The starting design was a 67-residue minibinder set against the D-arabinono-1,4-lactone oxidase C-terminal domain-containing protein of Thermogemmatispora tikiterensis.

Target sequence: MPALSATVSRISALGVASVDEIDYPHRIFATPRLVRFVEMEYSIPADQLRPVLEEIRACIEEQRFKVHFPVECRFVKGDDIWLSPAYGRDSAYVAVHMYKGMEYKPYFRHVEAIFRRYEGRPHWGKIHTRRAEELATLYPRWHDFRRLRAQLDPQGVFLNPYLRELFAADEPIPVSASQPDPDGL

Starting binder: MPTLRIRDSDDRAELVREVQEFWREYRDSGEIVIELQSPAPNFPLEEIIRRARDANTVRLVFHFPSR

A model of the two together, with the target as the first chain:
């Protein structure tokens, strides 16, 4: 959906297309791929990149994961966009991949546990297991964004099913309800 | 796209100089790549982070050999 992706990117880039200072969330979908890899990407504070990389290396060696794609990192200067992965901190984006035909969940589970310890913010359009309750604690302006978004798009025209679930999630979970297993990681 | 392949070396100052020279030559490029074939304790990550803040989109590529 190139036209939708461009629209979402422009809204994020403008931050306030037709509204004052609203920060649109990170891209809703990743670039289409013909490759057979799955990907997880997190943003961590840039000054923590070395210990994160050392833990990932140790994890691959200790668990003997068959990692065929290199680990890729990018640096992004901190910004003031409310739901940006780089909000308020210079950041390193760290991406891990696994061939889709191989078992990838143990590798991603171990690496995600590392990212969690370093206040990692997941790329929402890629594989991750963070629930909305956790995401709300990672972005200081989460509730401000929810409030403004609801004022500007009360019918949820710009929400896909994933985003609708995320922004509904700060309601209390009933004590008597079972928690579903989020994804089997 | 300009690519620097950093070797494993005990001489951190030499590696820092290689990064500085690479940046001097390619600082006007939109994206640069720095590639490491194996973990290196003297890899000048902090120097790369410092420079990436000011100029280029930098992609680091780390190959972790499997056993």
């Amino acid at each position: 959906m190139p036209a939708l992706s461009a629209t979402v990117s422009r809204i994020s880039a403008l931050g306030v297309a037709s509204v004052d200072e609203i920060d649109y969330p990170h891209r809703i979908f990743a670039t289409p791929r013909l490759v057979r890899f799955v990907e997880m990407e997190y943003s961590i504070p840039a000054d923590q990149l070395r210990p994160v990389l050392e833990e990932i290396r140790a994890c691959i060696e200790e668990q003997r994961f068959k990692v065929h794609f290199p680990v890729e990192c990018r640096f992004v200067k901190g910004d003031d966009i409310w739901l940006s992965p780089a909000y308020g901190r210079d950041s390193a984006y760290v991406a891990v991949h696994m061939y889709k035909g191989m078992e990838y969940k143990p590798y991603f589970r171990h690496v995600e546990a590392i990212f969690r310890r370093y206040e990692g913010r997941p790329h929402w359009g890629k594989i991750h297991t963070r629930r909305a309750e956790e995401l709300a604690t990672l972005y200081p302006r989460w509730h401000d964004f929810r409030r403004l978004r609801a004022q500007l798009d009360p019918q949820g025209v710009f929400l896909n099913p994933y985003l609708r679930e995320l922004f509904a999630a700060d309601e209390p979970i009933p004590v008597s309800a079972s928690q579903p297993d989020p994804d089997g990681l | 796209m300009p690519t620097l392949r950093i070797r494993d070396s005990d001489d951190r100052a030499e590696l820092v100089r290689e990064v500085q020279e690479f940046w001097r030559e390619y600082r006007d490029s939109g994206e640069i790549v720095i590639e490491l074939q194996s973990p290196a304790p003297n890899f000048p990550l902090e120097e790369i982070i410092r420079r990436a803040r000011d100029a280029n989109t930098v992609r680091l590529v780390f190959h972790f050999p499997s056993r």

Every structure and outcome here was a computed prediction, with no measured affinity behind it.

The binder's third strand paired with a target strand, Leu60 and Phe62 making backbone hydrogen bonds to target Cys73 and Val71, respectively. Its second helix and nearby loops lay against target Phe75 and the target helix bearing Leu49, Arg50, Leu53 and Arg57. Each step mutated the incumbent, the best design so far, and was compared with it.

## Step 1: Positions 60 and 62

Binder Leu60 went to Ile and Phe62 to Asn. Leu60 had packed against target Cys73 and Phe75, and Phe62 against target Leu53 and Cys73. The calculation disfavored the pair. Strand pairing survived, and Asn62 added a hydrogen bond to the target Val71 backbone, but neither side chain packed on Cys73. Poorer nonpolar packing may have outweighed the new bond.

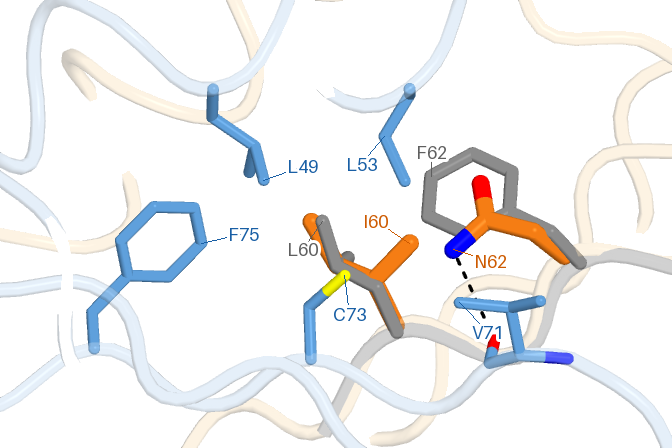
Leu60 to Ile and Phe62 to Asn near target Leu53, Cys73 and Phe75, with old side chains gray, new ones orange and target residues blue. Here and below, any dashes link polar atoms that lie close in one sampled model; the text counts only contacts that most of the models share.

## Step 2: Positions 49 and 64

The mutations were Ile49 to Leu and Phe64 to Lys. Ile49 had touched target Ala46 and Phe75, and Phe64 target Arg57, Ile60 and Val71. This variant was disfavored, and no reliable pose emerged. Lysine may have suited that largely nonpolar patch poorly, though Leu49 could also have contributed.

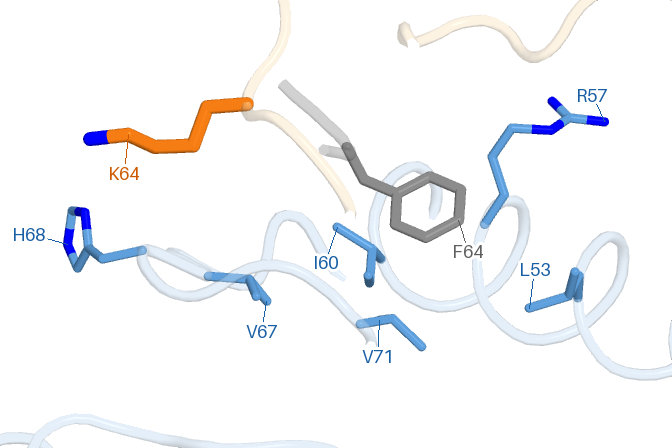
Phe64 to Lys, overlaid on the incumbent's pose near target Arg57, Ile60 and Val71.

## Step 3: Positions 46 and 58

Binder Glu46, salt-bridged to target Arg50, became Asp, while Val58, resting on target Phe75, became Met. The calculation was indifferent, so the incumbent stayed. The shorter acid kept the bridge. Met58 only grazed Phe75, but binder Arg53 now packed there, perhaps compensating.

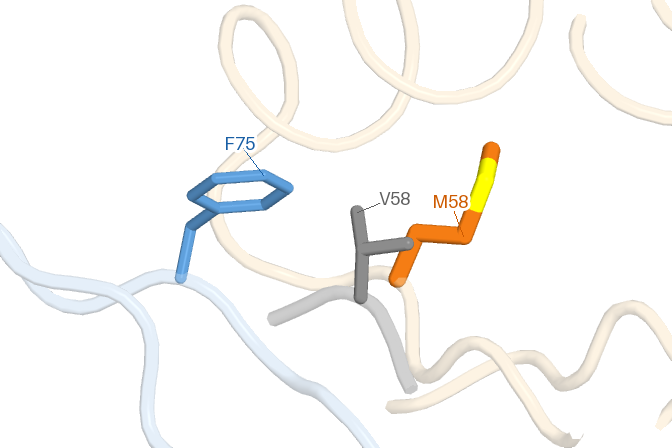
Val58 to Met beside target Phe75.

## Step 4: Positions 39 and 59

Pro39 went to Asp and Arg59 to His. The proline had leaned on target Arg57, and the arginine had brushed target Glu72 and Cys73. Neither version was preferred. Both replacements made only glancing contact, suggesting that little depended on these side chains in this pose.

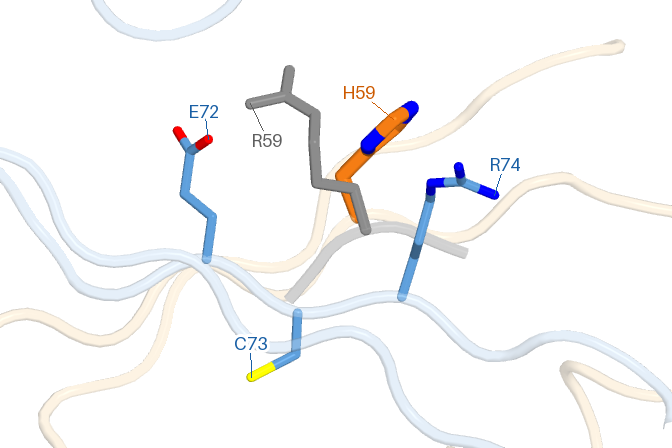
Arg59 to His near target Glu72, Cys73 and Arg74.

## Step 5: Positions 12 and 60

Binder Arg12, close to the like charge of target Arg50, became Asp. So did Leu60, which had covered target Cys73 and Phe75. The result was strongly disfavored, with no trustworthy pose. The cost of burying a carboxylate at 60 probably exceeded any relief from charge repulsion.

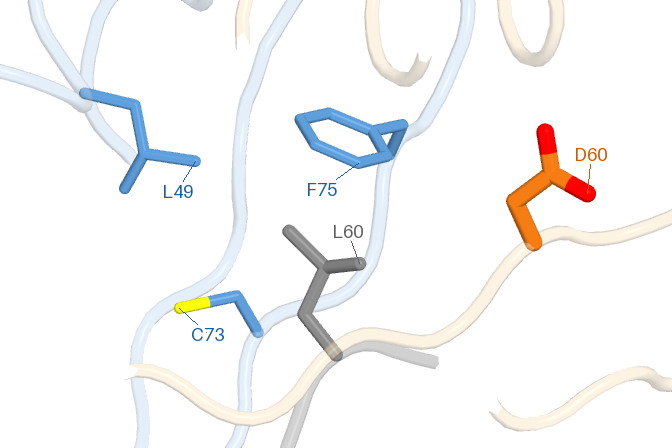
Leu60 to Asp, overlaid on the incumbent's pose near target Leu49, Cys73 and Phe75.

## Step 6: Positions 43 and 45

This step changed Phe43 to Leu and Leu45 to Lys. Phe43 had made a backbone hydrogen bond with target Arg50, and Leu45 had packed on target Leu49 and Arg50. The calculation disfavored the variant and could not place it confidently. Lysine plausibly put a positive charge between a leucine and an arginine, suiting neither.

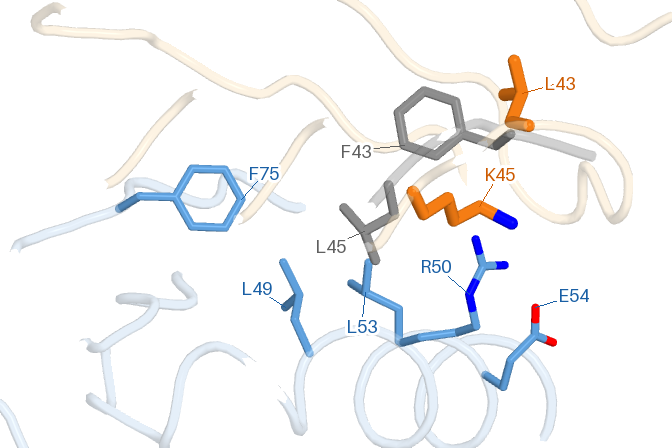
Phe43 to Leu and Leu45 to Lys, overlaid on the incumbent's pose near target Leu49 and Arg50.

## Step 7: Positions 7 and 24

Arg7 became Glu and Arg24 became Lys, neither having had a steady target contact. The outcome was essentially unchanged. Both replacements also stayed clear of the target, which probably explained why even a charge reversal was tolerated.

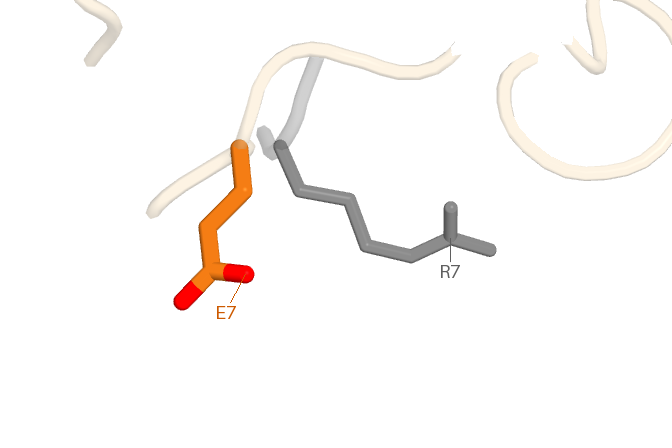
Arg7 to Glu, with no target residue near enough to draw.

## Step 8: Position 11

The sole mutation was Asp11 to Ser, in a binder loop without lasting target contact. It was neither favored nor disfavored. Serine likewise found no partner, so the charge there appeared dispensable.

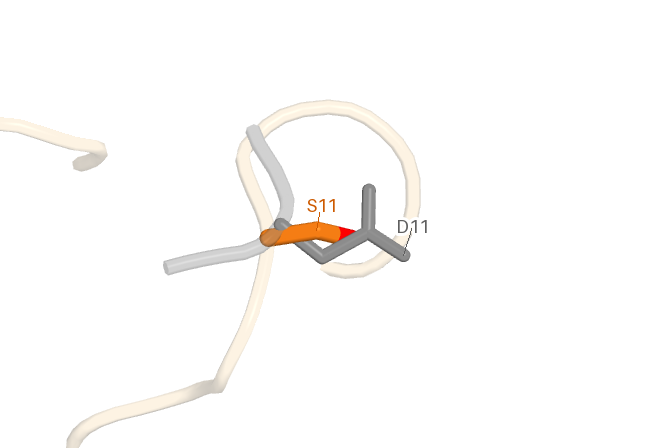
Asp11 to Ser, with no target residue close by.

## Step 9: Position 53

Binder Arg53, a loop residue salt-bridged to target Asp90, became Gln. The calculation rated the two designs about equally. Gln53 merely skimmed target Lys77 and Asp90. The lost bridge apparently mattered little, as is common where water competes for the charges.

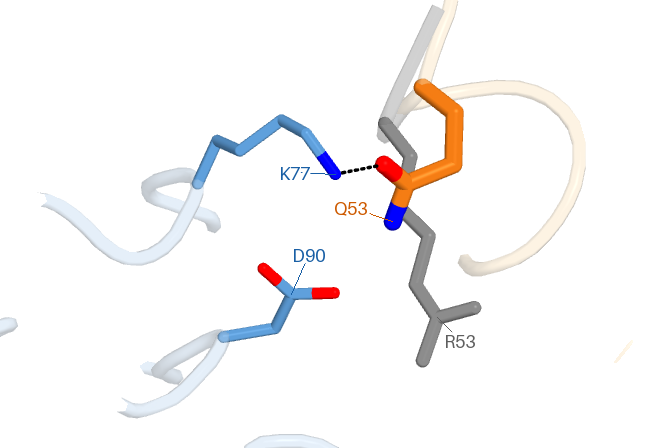
Arg53 to Gln near target Lys77 and Asp90.

## Step 10: Positions 60 and 61

Leu60 went to His and Val61 to Tyr. These strand neighbors had packed on target Cys73 and Phe75, and on target Pro70, respectively. The pair was heavily disfavored and yielded no dependable pose. A polar ring may have fitted the leucine's site badly, although the bulky tyrosine was another suspect.

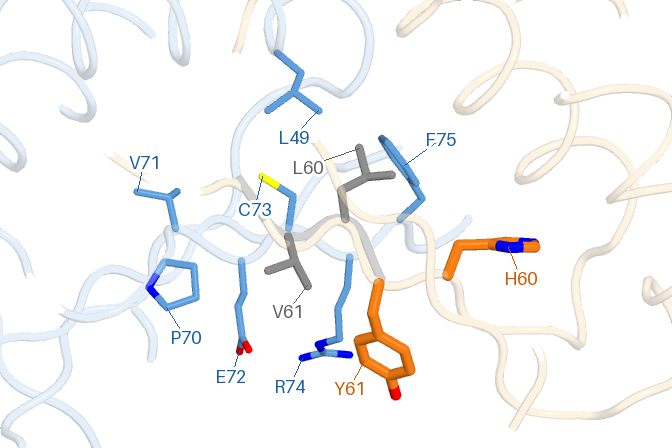
Leu60 to His and Val61 to Tyr, overlaid on the incumbent's pose near target Pro70, Cys73 and Phe75.

## Step 11: Positions 60 and 63

Leu60, against target Cys73 and Phe75, became Gln, and His63, against target Pro70, became Met. The calculation disfavored this by a wide margin, leaving the pose uncertain. Even a neutral amide seemed unwelcome at 60, though Met63 was not tested separately.

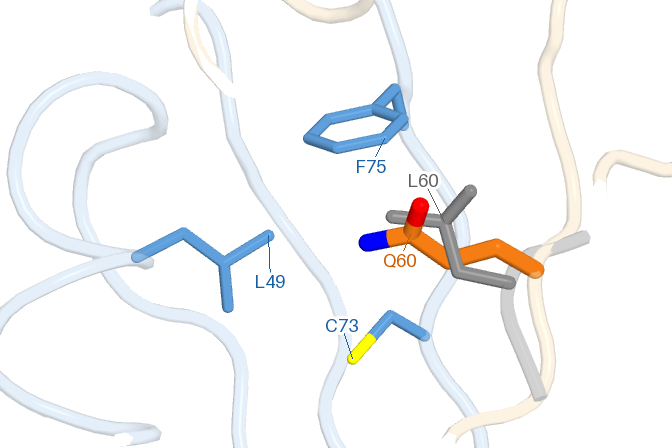
Leu60 to Gln near target Leu49, Cys73 and Phe75.

## Step 12: Positions 39 and 63

Pro39 went to Gln and His63 to Phe, at sites that had touched target Arg57 and Pro70, respectively. This made no appreciable difference, and the starting design remained the incumbent. Gln39 had no steady contact, while Phe63 still lay on Pro70, suggesting that either ring could serve.

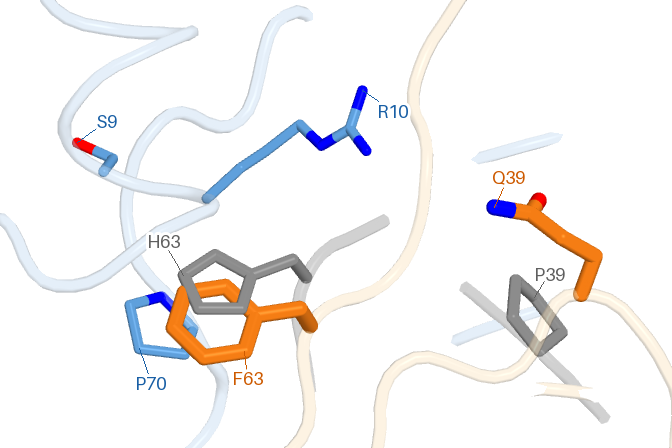
Pro39 to Gln and His63 to Phe, with the old binder overlaid on the new pose and target Ser9, Arg10 and Pro70 drawn.

## Step 13: Position 49

Ile49, which had packed from the binder's second helix onto target Ala46 and Phe75, became Ala. The calculation favored it, making it the incumbent. Ala49 kept only the Phe75 contact. Binder Pro39 moved from target Arg57 to Leu53, and the backbones of Pro39 and Ala40 gained hydrogen bonds to target Arg50. The smaller side chain may have let the helix and preceding loop settle more comfortably.

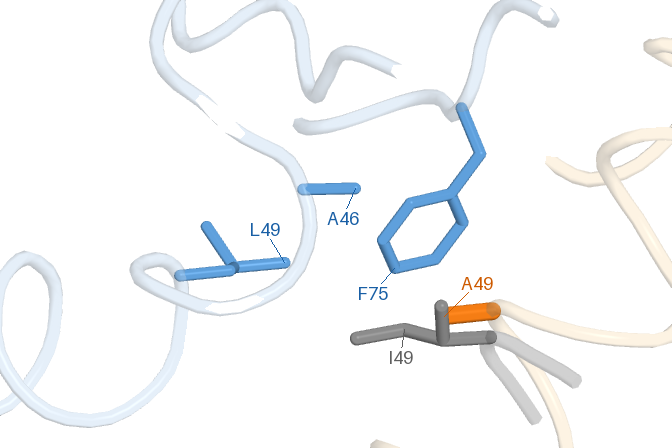
Ile49 to Ala near target Ala46, Leu49 and Phe75.

## Step 14: Positions 60 and 64

Leu60 became Glu and Phe64 became Tyr. In the incumbent, Leu60 had packed on target Phe75, and Phe64 on target Leu53, Ile56, Arg57, Ile60 and Val71. The variant was sharply disfavored, and its placement was unresolved. Both mutations brought polar groups to largely nonpolar surfaces, with the charged glutamate the likelier problem.

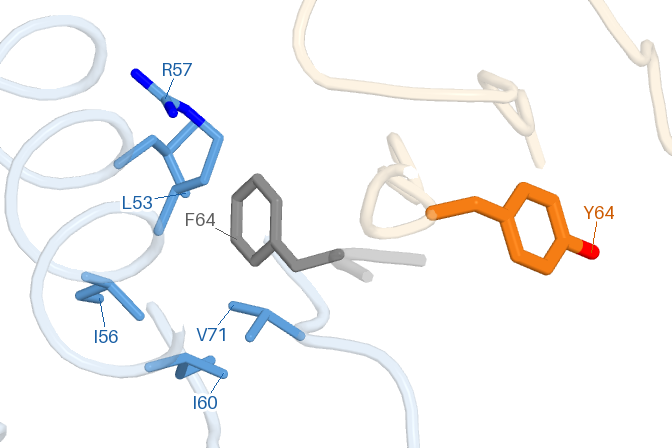
Phe64 to Tyr, overlaid on the incumbent's pose near target Leu53, Ile56, Ile60 and Val71.

## Step 15: Positions 38 and 62

Ser38 and Phe62 each became Leu. The serine had scarcely reached target Arg57, while the phenylalanine had packed on target Leu53 and Cys73. Favored by the calculation, the pair was carried forward with Ala49. Both leucines packed on target Leu53, and Leu62 also packed on target Val71, keeping its backbone bond. Binder Ile48 gained target Phe75, and Pro41 replaced Pro39 in bonding to target Arg50. Better coverage of Leu53 was a plausible reason, though neither mutation could be credited alone.

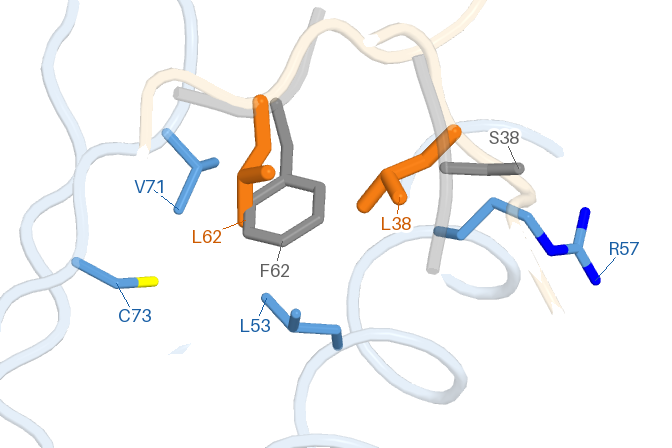
Ser38 to Leu and Phe62 to Leu near target Leu53, Arg57, Val71 and Cys73.

## Step 16: Positions 46 and 49

Glu46 went to Ala and Ala49 to Leu. They had supplied, respectively, a salt bridge to target Arg50 and packing on target Phe75. The calculation strongly disfavored the combination. Ala46 made no steady contact. Binder Leu49 still reached Phe75, but Ile48 lost it, and Pro41 lost its bond to Arg50. The missing bridge, renewed bulk at 49, or both could have been responsible.

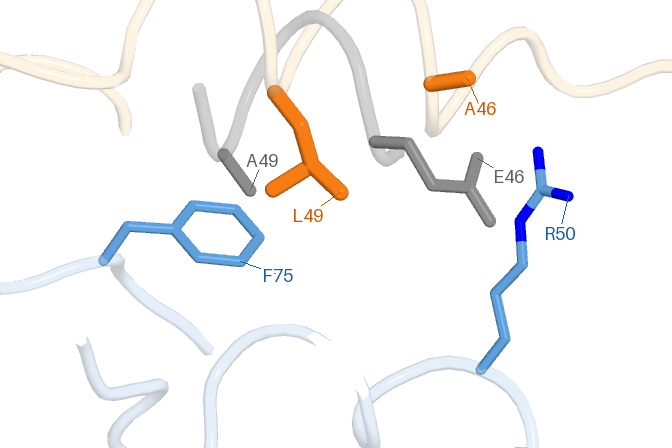
Glu46 to Ala and Ala49 to Leu near target Arg50 and Phe75.

## Step 17: Positions 10 and 64

Asp10, without a steady target contact, became Thr. Phe64, which had packed on target Ile56, Arg57, Ile60 and Val71, became Pro. This variant was favored and took over as incumbent. The pose shifted, with Pro64 meeting target Val67 and Thr10 still uninvolved. Binder Leu38 gained target Ile56 and Arg57, Pro39 regained target Leu53, and binder Arg53 lost its bridge to target Asp90. Removing the large ring may have let Leu38 move in, although proline was not tested alone.

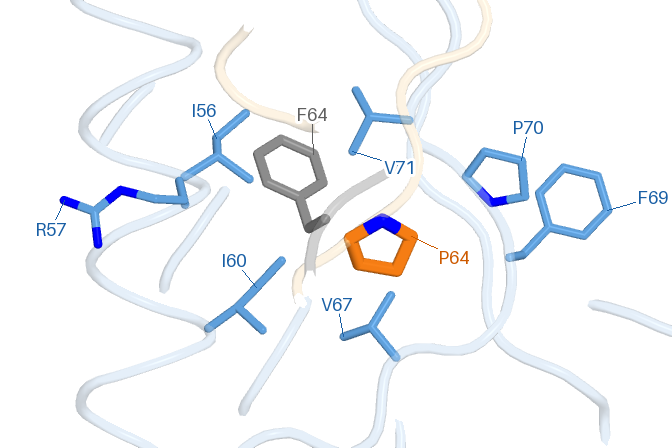
Phe64 to Pro near target Ile56, Arg57, Ile60, Val67 and Val71.

## Step 18: Positions 48 and 55

Ile48 became Arg and Ala55 became Val. Ile48 had packed on target Phe75, while Ala55 had nestled against target Arg74 and made backbone hydrogen bonds with both. The pair was strongly disfavored, with no convincing pose. Arginine may have spoiled the nonpolar packing, or branched valine may have crowded the close backbone approach.

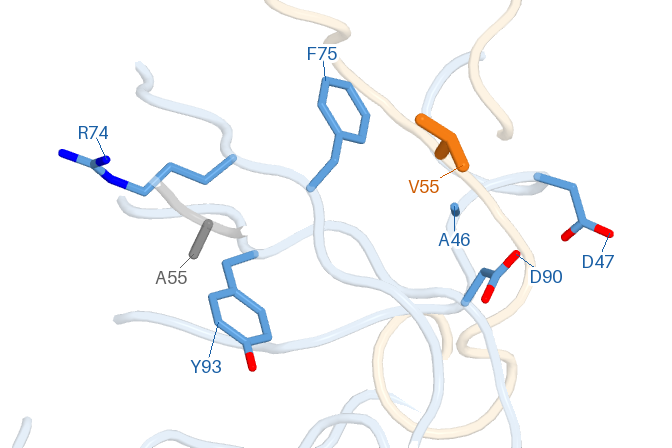
Ile48 to Arg and Ala55 to Val, overlaid on the incumbent's pose near target Arg74 and Phe75.

## The resulting design

The best design came from step 17 and carried Asp10 to Thr, Ser38 to Leu, Ile49 to Ala, Phe62 to Leu and Phe64 to Pro. The calculation greatly favored it over the start and predicted its interface confidently.

Final binder: MPTLRIRDSTDRAELVREVQEFWREYRDSGEIVIELQLPAPNFPLEEIARRARDANTVRLVLHPPSR

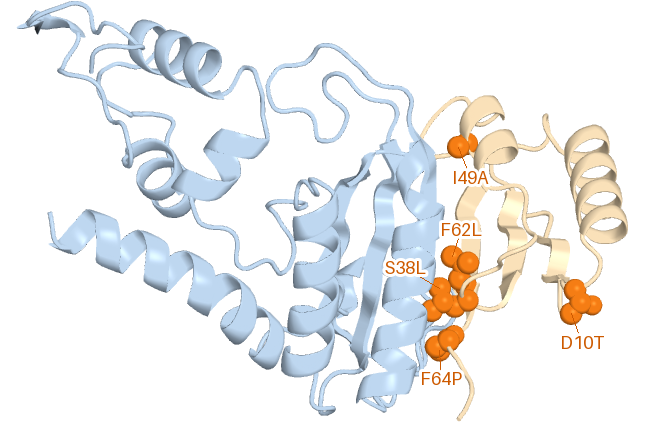
The final complex, with the target pale blue, the binder pale orange and side chains that differ from the start as orange spheres.

## What this target wanted

The predictions favored a strand paired with target Val71 and Cys73, with leucines at binder positions 60 and 62. Nonpolar binder residues at 48, 49, 52, 58 and 60 surrounded target Phe75, with small alanine preferred over isoleucine at 49. Binder Leu38, Pro39, Leu45 and Leu62 covered target Leu53, and Pro64 left room beside the target helix, where Pro65 also packed.

Target Arg50 was held by the binder backbone at 40, 41 and 43. An acid at binder 46 may have helped earlier, though its bridge was absent from the final interface. Binder Glu31 and Arg59 bridged to target Arg74 and Glu72, but were never tested alone.

The predictions argued most consistently against polar or charged side chains at binder 60. They also cautioned against positive charge at 45, 48 or 64, and added bulk at 49 or 55, although these warnings all came from paired mutations.